# Changes to a 63-residue minibinder against an Anaerostipes TetR family regulator

The target is a TetR family transcriptional regulator from Anaerostipes, or possibly one domain of it.

Target sequence: MKKREDLRVVKTKANLKRVLKKLLRKKPIRKITVTELAREAVINKGTFYLHYSDIYDLYEEVILEHIEGTLGNLDYYMEFFTNPKMFVKKFLEDFDFGRLEKTFPYLHEDEHKLPLPLIVTNTLSERLMSTGLLEDTMKNKVKLTVAISCITEPFIQMREEADLICEIAGEVISNMF

Starting binder: DPFDDLPPSVRRRLRRQMERLASSDGDPRVYRVAVRVLLRLARNEPSPEELFRDIRDMARELR

Here is the predicted structure of the unmutated complex.
């Protein structure tokens, strides 16, 4: 009984994410209601609220899953510490904004609800901490956050300046670690 | 609360990130930098000229 309910939770969340991804290809999150989502997912609204506080909680999970999938394919985390400039160069090449924009065409209209630099910075920081290469301290976690923000904040505004981002972020990372 | 002016979903995320970063015996200087960088990341409106200066200042405070 308990094991079946755990599987139902997993299946319900997977269904909600699938349906929300489908709707997000058609319109921005601000135009999607829990009522519409529940109808499309063939559940009642009460079932949604068992898992999420509001539609933005589910939205965050959908975007985070996509970003985690992208970052999970990286196999050069050691270079963050040994050759930071090369790490940054590879990261900027691998993080394909065009694919993100194709998957979520209205993402820019809801930017104030889900700041991408924050999400990417936090996700990458968690992956770097999980390598065990840094002691798990508040100072090291904040150092990672600051160092990674040097990559993630400029890549929307200064995308054409990849070499400059590599030089400056490489310098910042080298000086901190 | 330094995050009060942010949209509710962003506030919830920043508060969760602060909880992950925080230590009960943490240096107040490190805490102050954590608030600064998270607010900067959440606002997503910096001048390009000031971005790298602010990041370098935060890095220096953490040395």
């Amino acid at each position: 009984m308990k094991k079946r309910e755990d599987l139902r939770v997993v299946k319900t969340k997977a269904n909600l994410k699938r349906v929300l991804k489908k709707l997000l290809r058609k319109k921005p999150i601000r135009k999607i209601t829990v009522t519409e989502l529940a109808r499309e997912a063939v559940i009642n609204k009460g079932t949604f609220y068992l898992h999420y506080s509001d539609i933005y909680d589910l939205y965050e999970e959908v975007i985070l899953e996509h970003i985690e999938g992208t970052l999970g394919n990286l196999d050069y985390y050691m270079e963050f510490f040994t050759n930071p400039k090369m790490f940054v160069k590879k990261f900027l090449e691998d993080f394909d904004f065009g694919r993100l924009e194709k998957t979520f065409p209205y993402l820019h209209e809801d930017e104030h609800k889900l700041p991408l630099p924050l999400i990417v910075t936090n996700t990458l920081s968690e992956r770097l901490m999980s390598t065990g290469l840094l002691e798990d301290t508040m100072k090291n976690k904040v150092k990672l956050t600051v160092a990674i923000s040097c990559i993630t904040e400029p890549f929307i505004q200064m995308r054409e300046e990849a070499d400059l981002i590599c030089e400056i972020a490489g310098e910042v990372i080298s000086n901190m670690f | 609360d330094p995050f009060d002016d942010l949209p509710p979903s962003v506030r919830r995320r920043l508060r969760r990130q602060m909880e992950r970063l925080a230590s009960s015996d943490g240096d107040p200087r490190v805490y102050r930098v954590a608030v600064r960088v998270l607010l900067r990341l959440a606002r997503n409106e910096p001048s390009p000229e000031e971005l790298f200066r602010d990041i370098r200042d935060m890095a220096r405070e953490l040395r």

Every structure and outcome below is a computational prediction, unconfirmed by experiment.

## R16Y + R20Y + L62E

R16Y + R20Y + L62E is predicted to bind far more weakly than the parent, the best design so far and here the starting binder. The helix 1 arginines give up salt bridges to target E60 and E126, and both tyrosines lie against target M138 in a shifted pose. In helix 3, E62 pairs with target K143 but loses leucine's packing on V142. One new ion pair appears to be poor compensation for these losses.

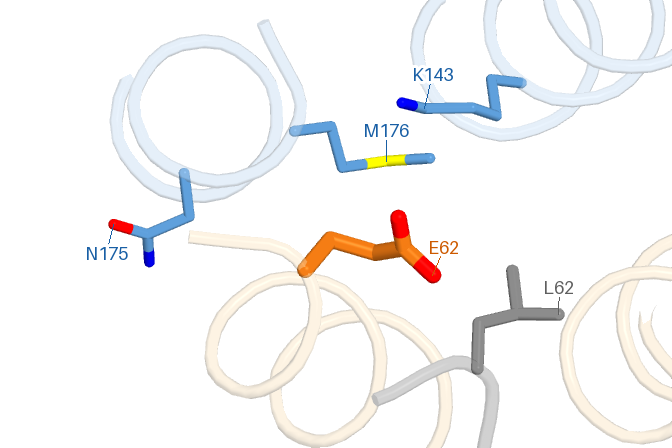
L62E near target K143, N175 and M176, with the old binder laid onto the new pose (old side chain gray, new orange, target residues blue). Only one of the repeated predictions is pictured each time, with dashes for its possible hydrogen bonds; a bond that most other predictions lack is treated as absent in the text.

## R40Q + L51R + L62Q

With R40Q + L51R + L62Q, the binder's modelled hold is much weaker, and no reliable placement emerges. In the parent, R40 in helix 2 forms a salt bridge with target E153, while L51 in helix 3 rests on target E153 and P154. Removing that charge and making two interface leucines polar could each contribute.

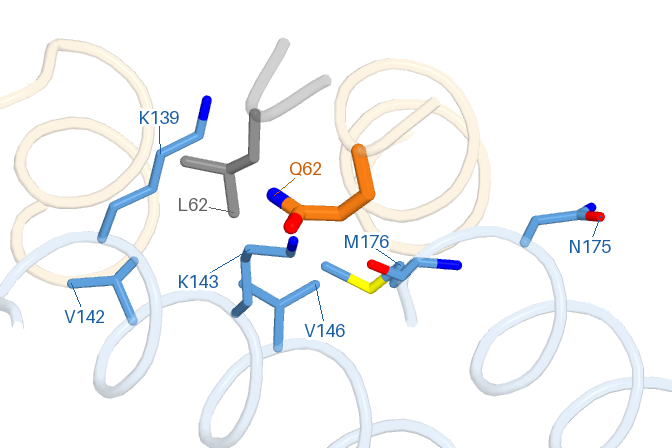
L62Q overlaid on the parent's pose, near target K139, V142, K143 and V146.

## A42S + L62E

The predicted outcome for A42S + L62E is a large loss against the parent, with the binding mode uncertain. A42 in helix 2 only grazes target P115 and L118, whereas L62 sits against target V142 and K143. The charge at 62 is the likelier culprit, although it is never tested alone.

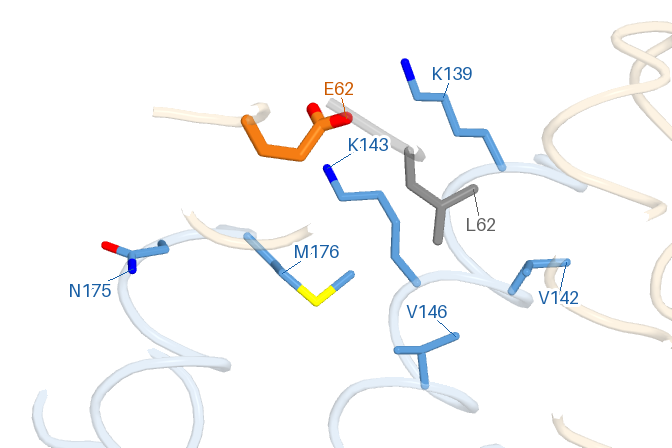
L62E superposed on the parent's pose, beside target V142, K143 and V146.

## V30R + L41I + F52M

V30R + L41I + F52M leaves the computed hold far looser, and the complex cannot be modelled with confidence. Three hydrophobic contacts change at once. The parent's V30, in helix 2, meets target M138, K139 and V142; L41 spans target P117, L118, T121, S149 and E153; and F52, in helix 3, covers target C150, P154, M158 and I168. The new side chains may fit poorly even where they remain nonpolar.

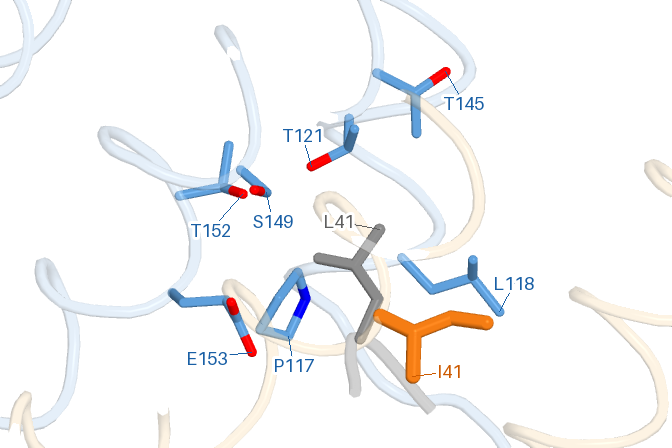
L41I overlaid on the parent's pose, among target P117, L118, T121, S149 and E153.

## R40M + I55T

When R40M + I55T enters the binder, predicted affinity roughly holds, and the parent is retained. M40 still lies along target E153 without the salt bridge, while T55 in helix 3 keeps target C150 and loses V172. The charge at 40 therefore seems dispensable, at least when a long side chain preserves the packing.

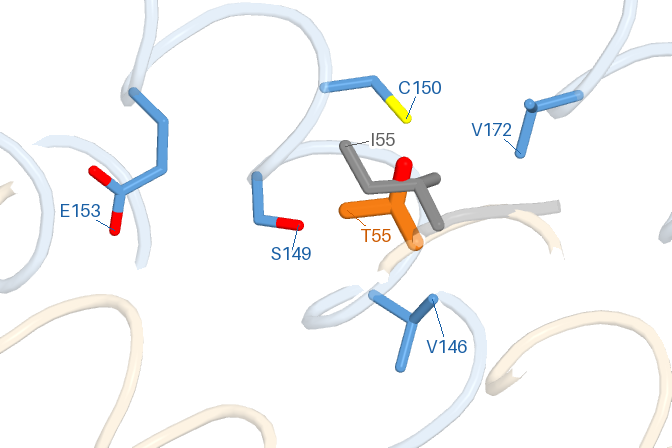
I55T with target V146, C150 and V172.

## R12A + L21M

Following R12A + L21M, the complex shows essentially unchanged predicted binding, so neither helix 1 change is kept. R12 merely brushes target D57, leaving little for alanine to lose. Flexible M21 preserves leucine's contact with target K141 and reaches V142, with no evident net benefit.

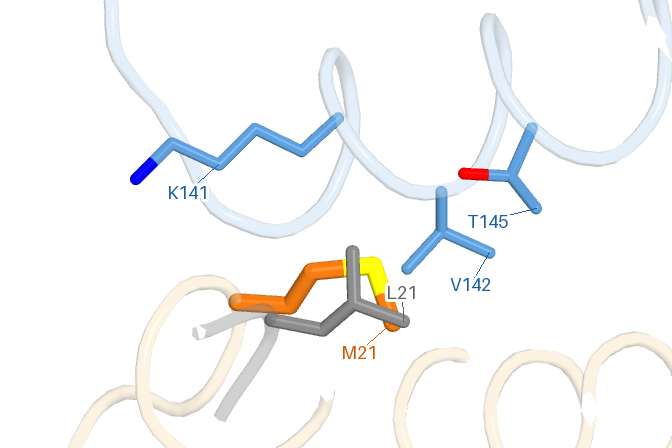
L21M beside target K141, V142 and T145.

## V10F + L41V

By the model's reckoning, V10F + L41V is a much weaker binder than the parent. In helix 1, V10 has no stable contact, whereas F10 reaches target E60, L114, P115 and I119. The shorter V41, however, loses target T121 and S149, and binder Q17 and R20 lose their contacts with target N122 and E126. The ring may displace helix 1, the valine may underfill its site, or both.

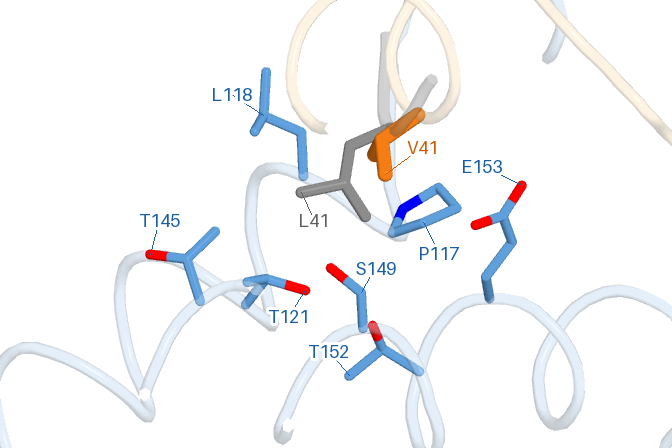
L41V among target P117, L118, T121, S149 and E153.

## R13D + A22F + L41H

In the R13D + A22F + L41H variant, the predicted hold is far weaker. R13 in helix 1 forms a salt bridge with target E60, so aspartate probably turns attraction into repulsion. Loop residue 22 goes from skimming target M138 to covering M138, K141, V142 and T145. H41 hydrogen-bonds to target S149 and E153 but leaves T121. These additions apparently cannot offset the charge reversal and the loosening of several helix 1 contacts.

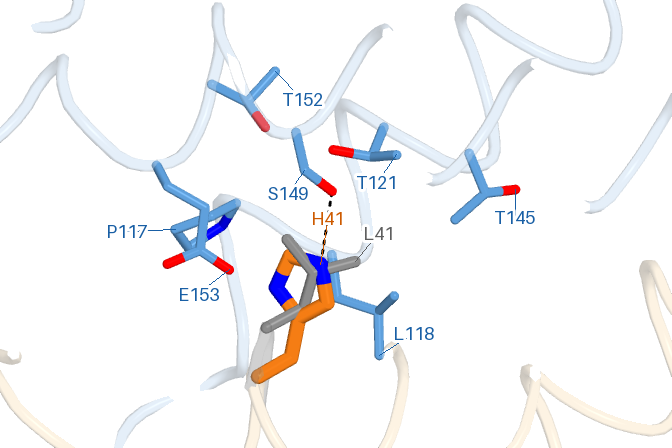
L41H with target T121, S149 and E153.

## A34P + L62I

Relative to the parent, A34P + L62I is a heavy computed loss and yields no dependable pose. Both original residues touch target V142. Proline lacks the amide hydrogen needed for helical hydrogen bonding and probably distorts helix 2, so the result says little about isoleucine at 62.

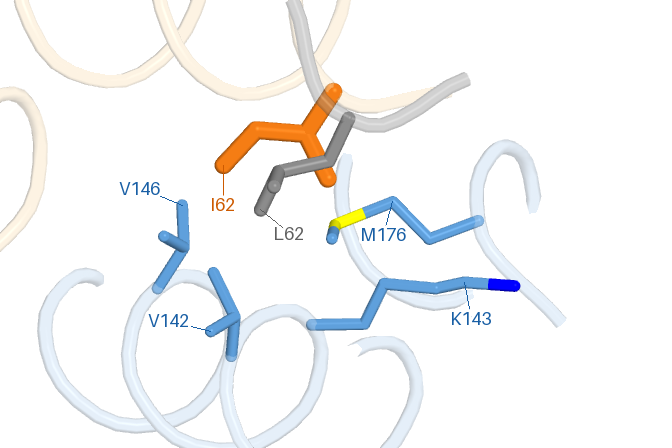
L62I placed on the parent's pose, near target V142, K143, V146 and M176.

## R13D + L41A + I55V

R13D + L41A + I55V leaves the modelled grip much looser than the parent's. D13 loses the salt bridge to target E60 and finds no lasting partner, while A41 retains only target L118 from leucine's broad footprint. V55 keeps target C150 and V172, which points to the other two changes. Every replacement of L41 accompanies a large predicted loss, though always alongside other changes.

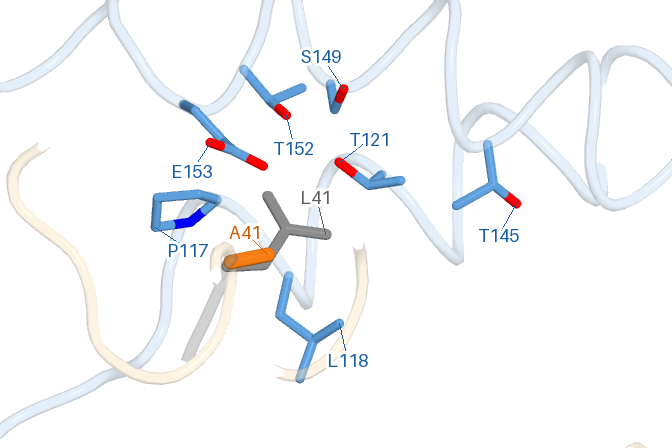
L41A facing target P117, L118, T121 and S149.

## V33Y + V37N

With V33Y + V37N in the binder, predicted affinity falls sharply and the docking becomes uncertain. These valines lie one turn apart on helix 2, V33 against target V142 and V37 against target T145 and V146. Tyrosine may crowd this close helical packing, while asparagine would bring a polar amide to a largely nonpolar surface.

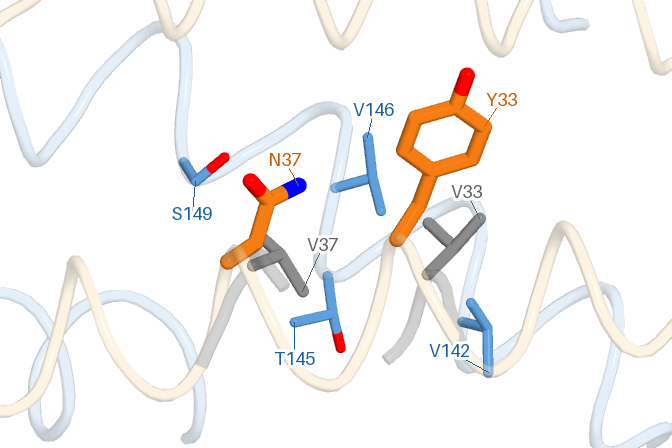
V37N and V33Y overlaid on the parent's pose, opposite target V142, T145 and V146.

## L38I + F52I

Following L38I + F52I, the complex shows severely impaired binding in the prediction. Position 38 in helix 2 touches the target only lightly with either residue. I52 keeps target I168 but loses C150, P154 and M158, suggesting that a compact branched side chain cannot span the patch covered by the ring. An effect of I38 on the binder's own fold remains possible.

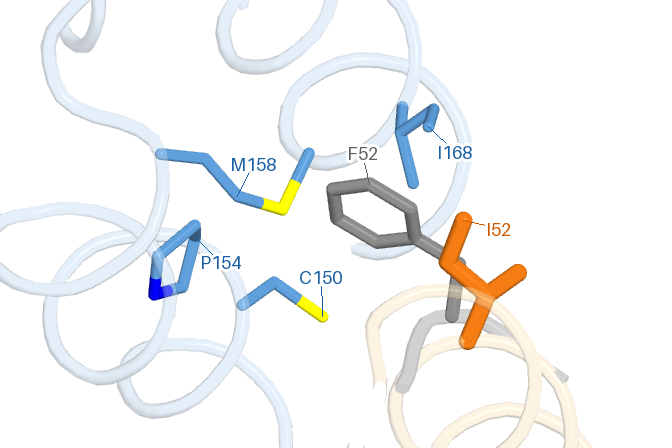
F52I with target C150, P154, M158 and I168.

## R12M + V30Q + R56V

The model rates R12M + V30Q + R56V about as good a binder as the parent, which stays in place. M12 drops a marginal contact with target D57, and Q30 keeps target M138 and K139 while losing V142. In helix 3, V56 gives up the salt bridge to target E171 and just reaches V172. That ion pair appears to contribute little, and position 30 seems to tolerate a neutral polar residue.

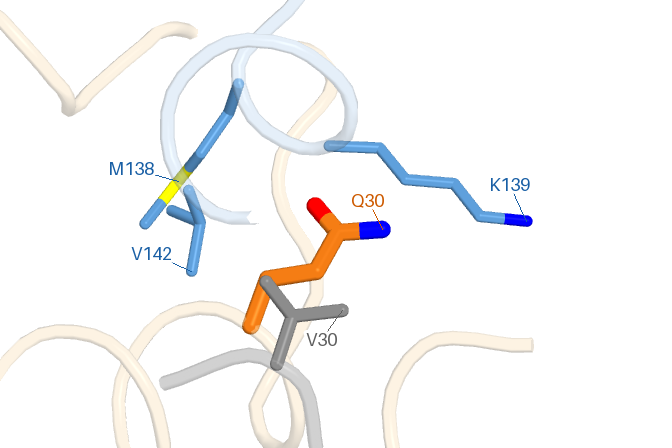
V30Q beside target M138, K139 and V142.

## V10I + P48G

In the V10I + P48G variant, the predicted hold is stronger, and this candidate becomes the parent. With one more carbon than valine, I10 reaches P115 in a target loop. In the binder loop before helix 3, G48 loses most of proline's contact with target M158; binder R13 also slips off target L118. The gain may come from the new nonpolar contact or from a more flexible loop, since the changes are not separated.

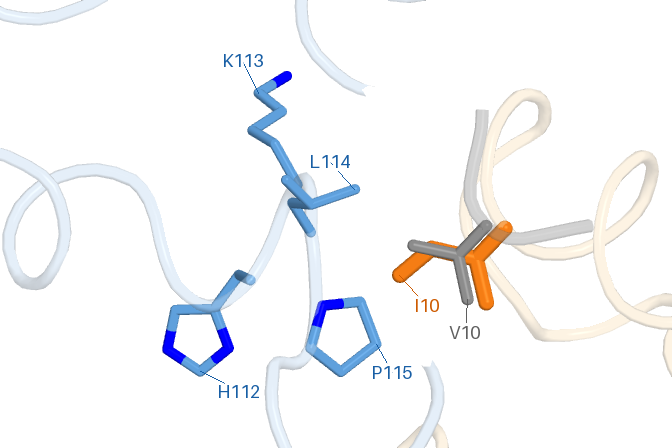
V10I near target H112, K113, L114 and P115.

## R13G + R16M + V30I

Against the new parent, R13G + R16M + V30I is a large predicted loss, without a trustworthy pose. R16 has no persistent contact in this parent, and isoleucine is a modest enlargement of V30 against target M138, K139 and V142. Glycine at 13 is the more plausible cause, as it removes the side chain facing target E60 and tends to destabilize helices.

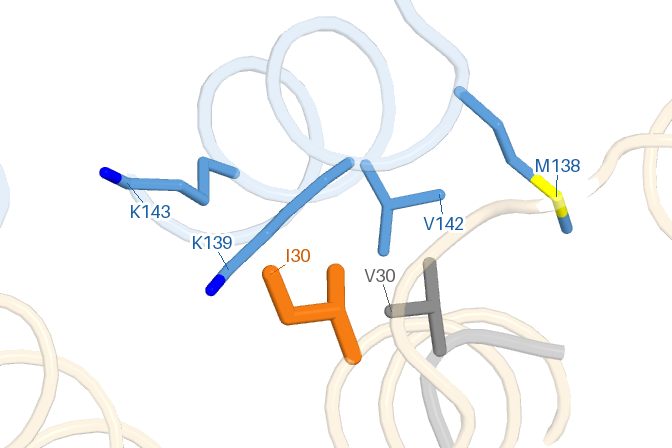
V30I superposed on the parent's pose, near target M138, K139 and V142.

## S9H + R13M + Q17R

S9H + R13M + Q17R tightens the computed hold, and all three helix 1 changes are carried forward. Where S9 has no regular partner, H9 lies against target Y56 and hydrogen-bonds to the backbone of K113. M13 exchanges the salt bridge to target E60 for packing on E60, L114, L118 and I119. R17 keeps glutamine's hydrogen bond to target N122 and adds a salt bridge to E126.

No change can be credited individually. Still, position 13 evidently needs no positive charge here, so the losses with aspartate and glycine may partly reflect the absence of a long side chain.

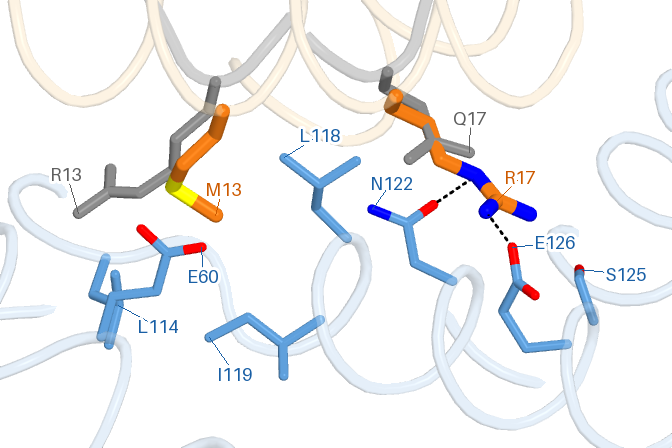
R13M and Q17R with target E60, L114, L118, I119, N122 and E126.

## R12A + F52V + A59L

When R12A + F52V + A59L is introduced, predicted affinity falls, and the parent stands. R12 now forms salt bridges with target D54 and D57, so alanine may cost more than it did earlier. V52, like I52, retains only target I168, and binder S47 loses contacts with target E153, Q157 and M158. In helix 3, L59 adds target V146 to alanine's contact with M176, apparently too little to compensate.

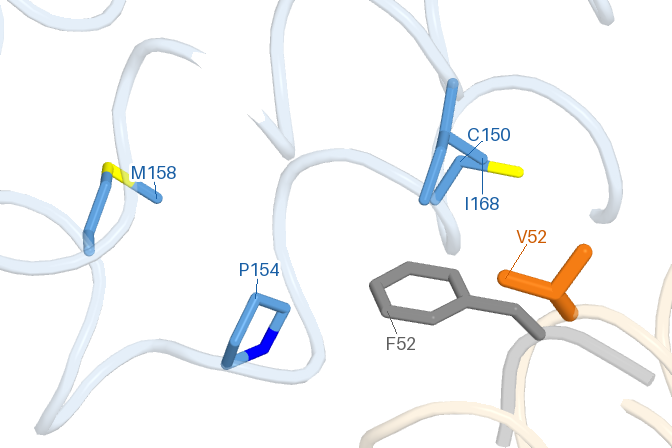
F52V facing target C150, P154, M158 and I168.

## The resulting design and what the target asks of a binder

The best design carries S9H + V10I + R13M + Q17R + P48G. It has a confidently modelled interface and is predicted to bind far better than the starting binder.

Final binder: DPFDDLPPHIRRMLRRRMERLASSDGDPRVYRVAVRVLLRLARNEPSGEELFRDIRDMARELR

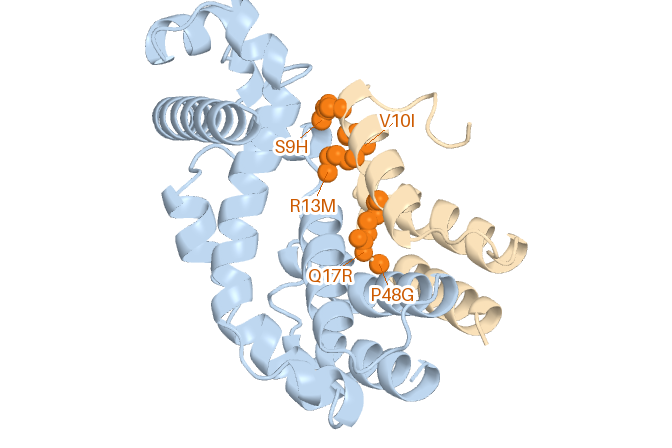
The final complex, with the target pale blue, the binder pale orange and side chains that differ from the start as orange spheres.

The predictions favor keeping the hydrophobic face of binder helices 2 and 3, although every candidate combines changes and the role of each position is inferred. That face has leucine at 41 between target L118, T121 and S149, and phenylalanine at 52 across target C150, P154, M158 and I168. Small nonpolar residues at 33, 34 and 37 follow target V142, T145 and V146, with leucines at 51 and 62 against target P154 and V142, respectively.

On binder helix 1, the predictions favor histidine at 9 by target Y56, isoleucine at 10 on target P115, and a long nonpolar side chain at 13 reaching target L114, L118 and I119. Arginines at 12, 16 and 17 complement acidic target D54, D57, E60 and E126. Glycine at 48 accompanies a predicted gain, while binder positions 21 and 55 and the charges at 40 and 56 seem more forgiving.

The predictions argue against aspartate or glycine at binder position 13, proline within helix 2, replacement of L41 or F52, and polar residues at 37, 51 or 62. Added aromatic contacts do not appear to repay the disruption of existing packing and ion pairs.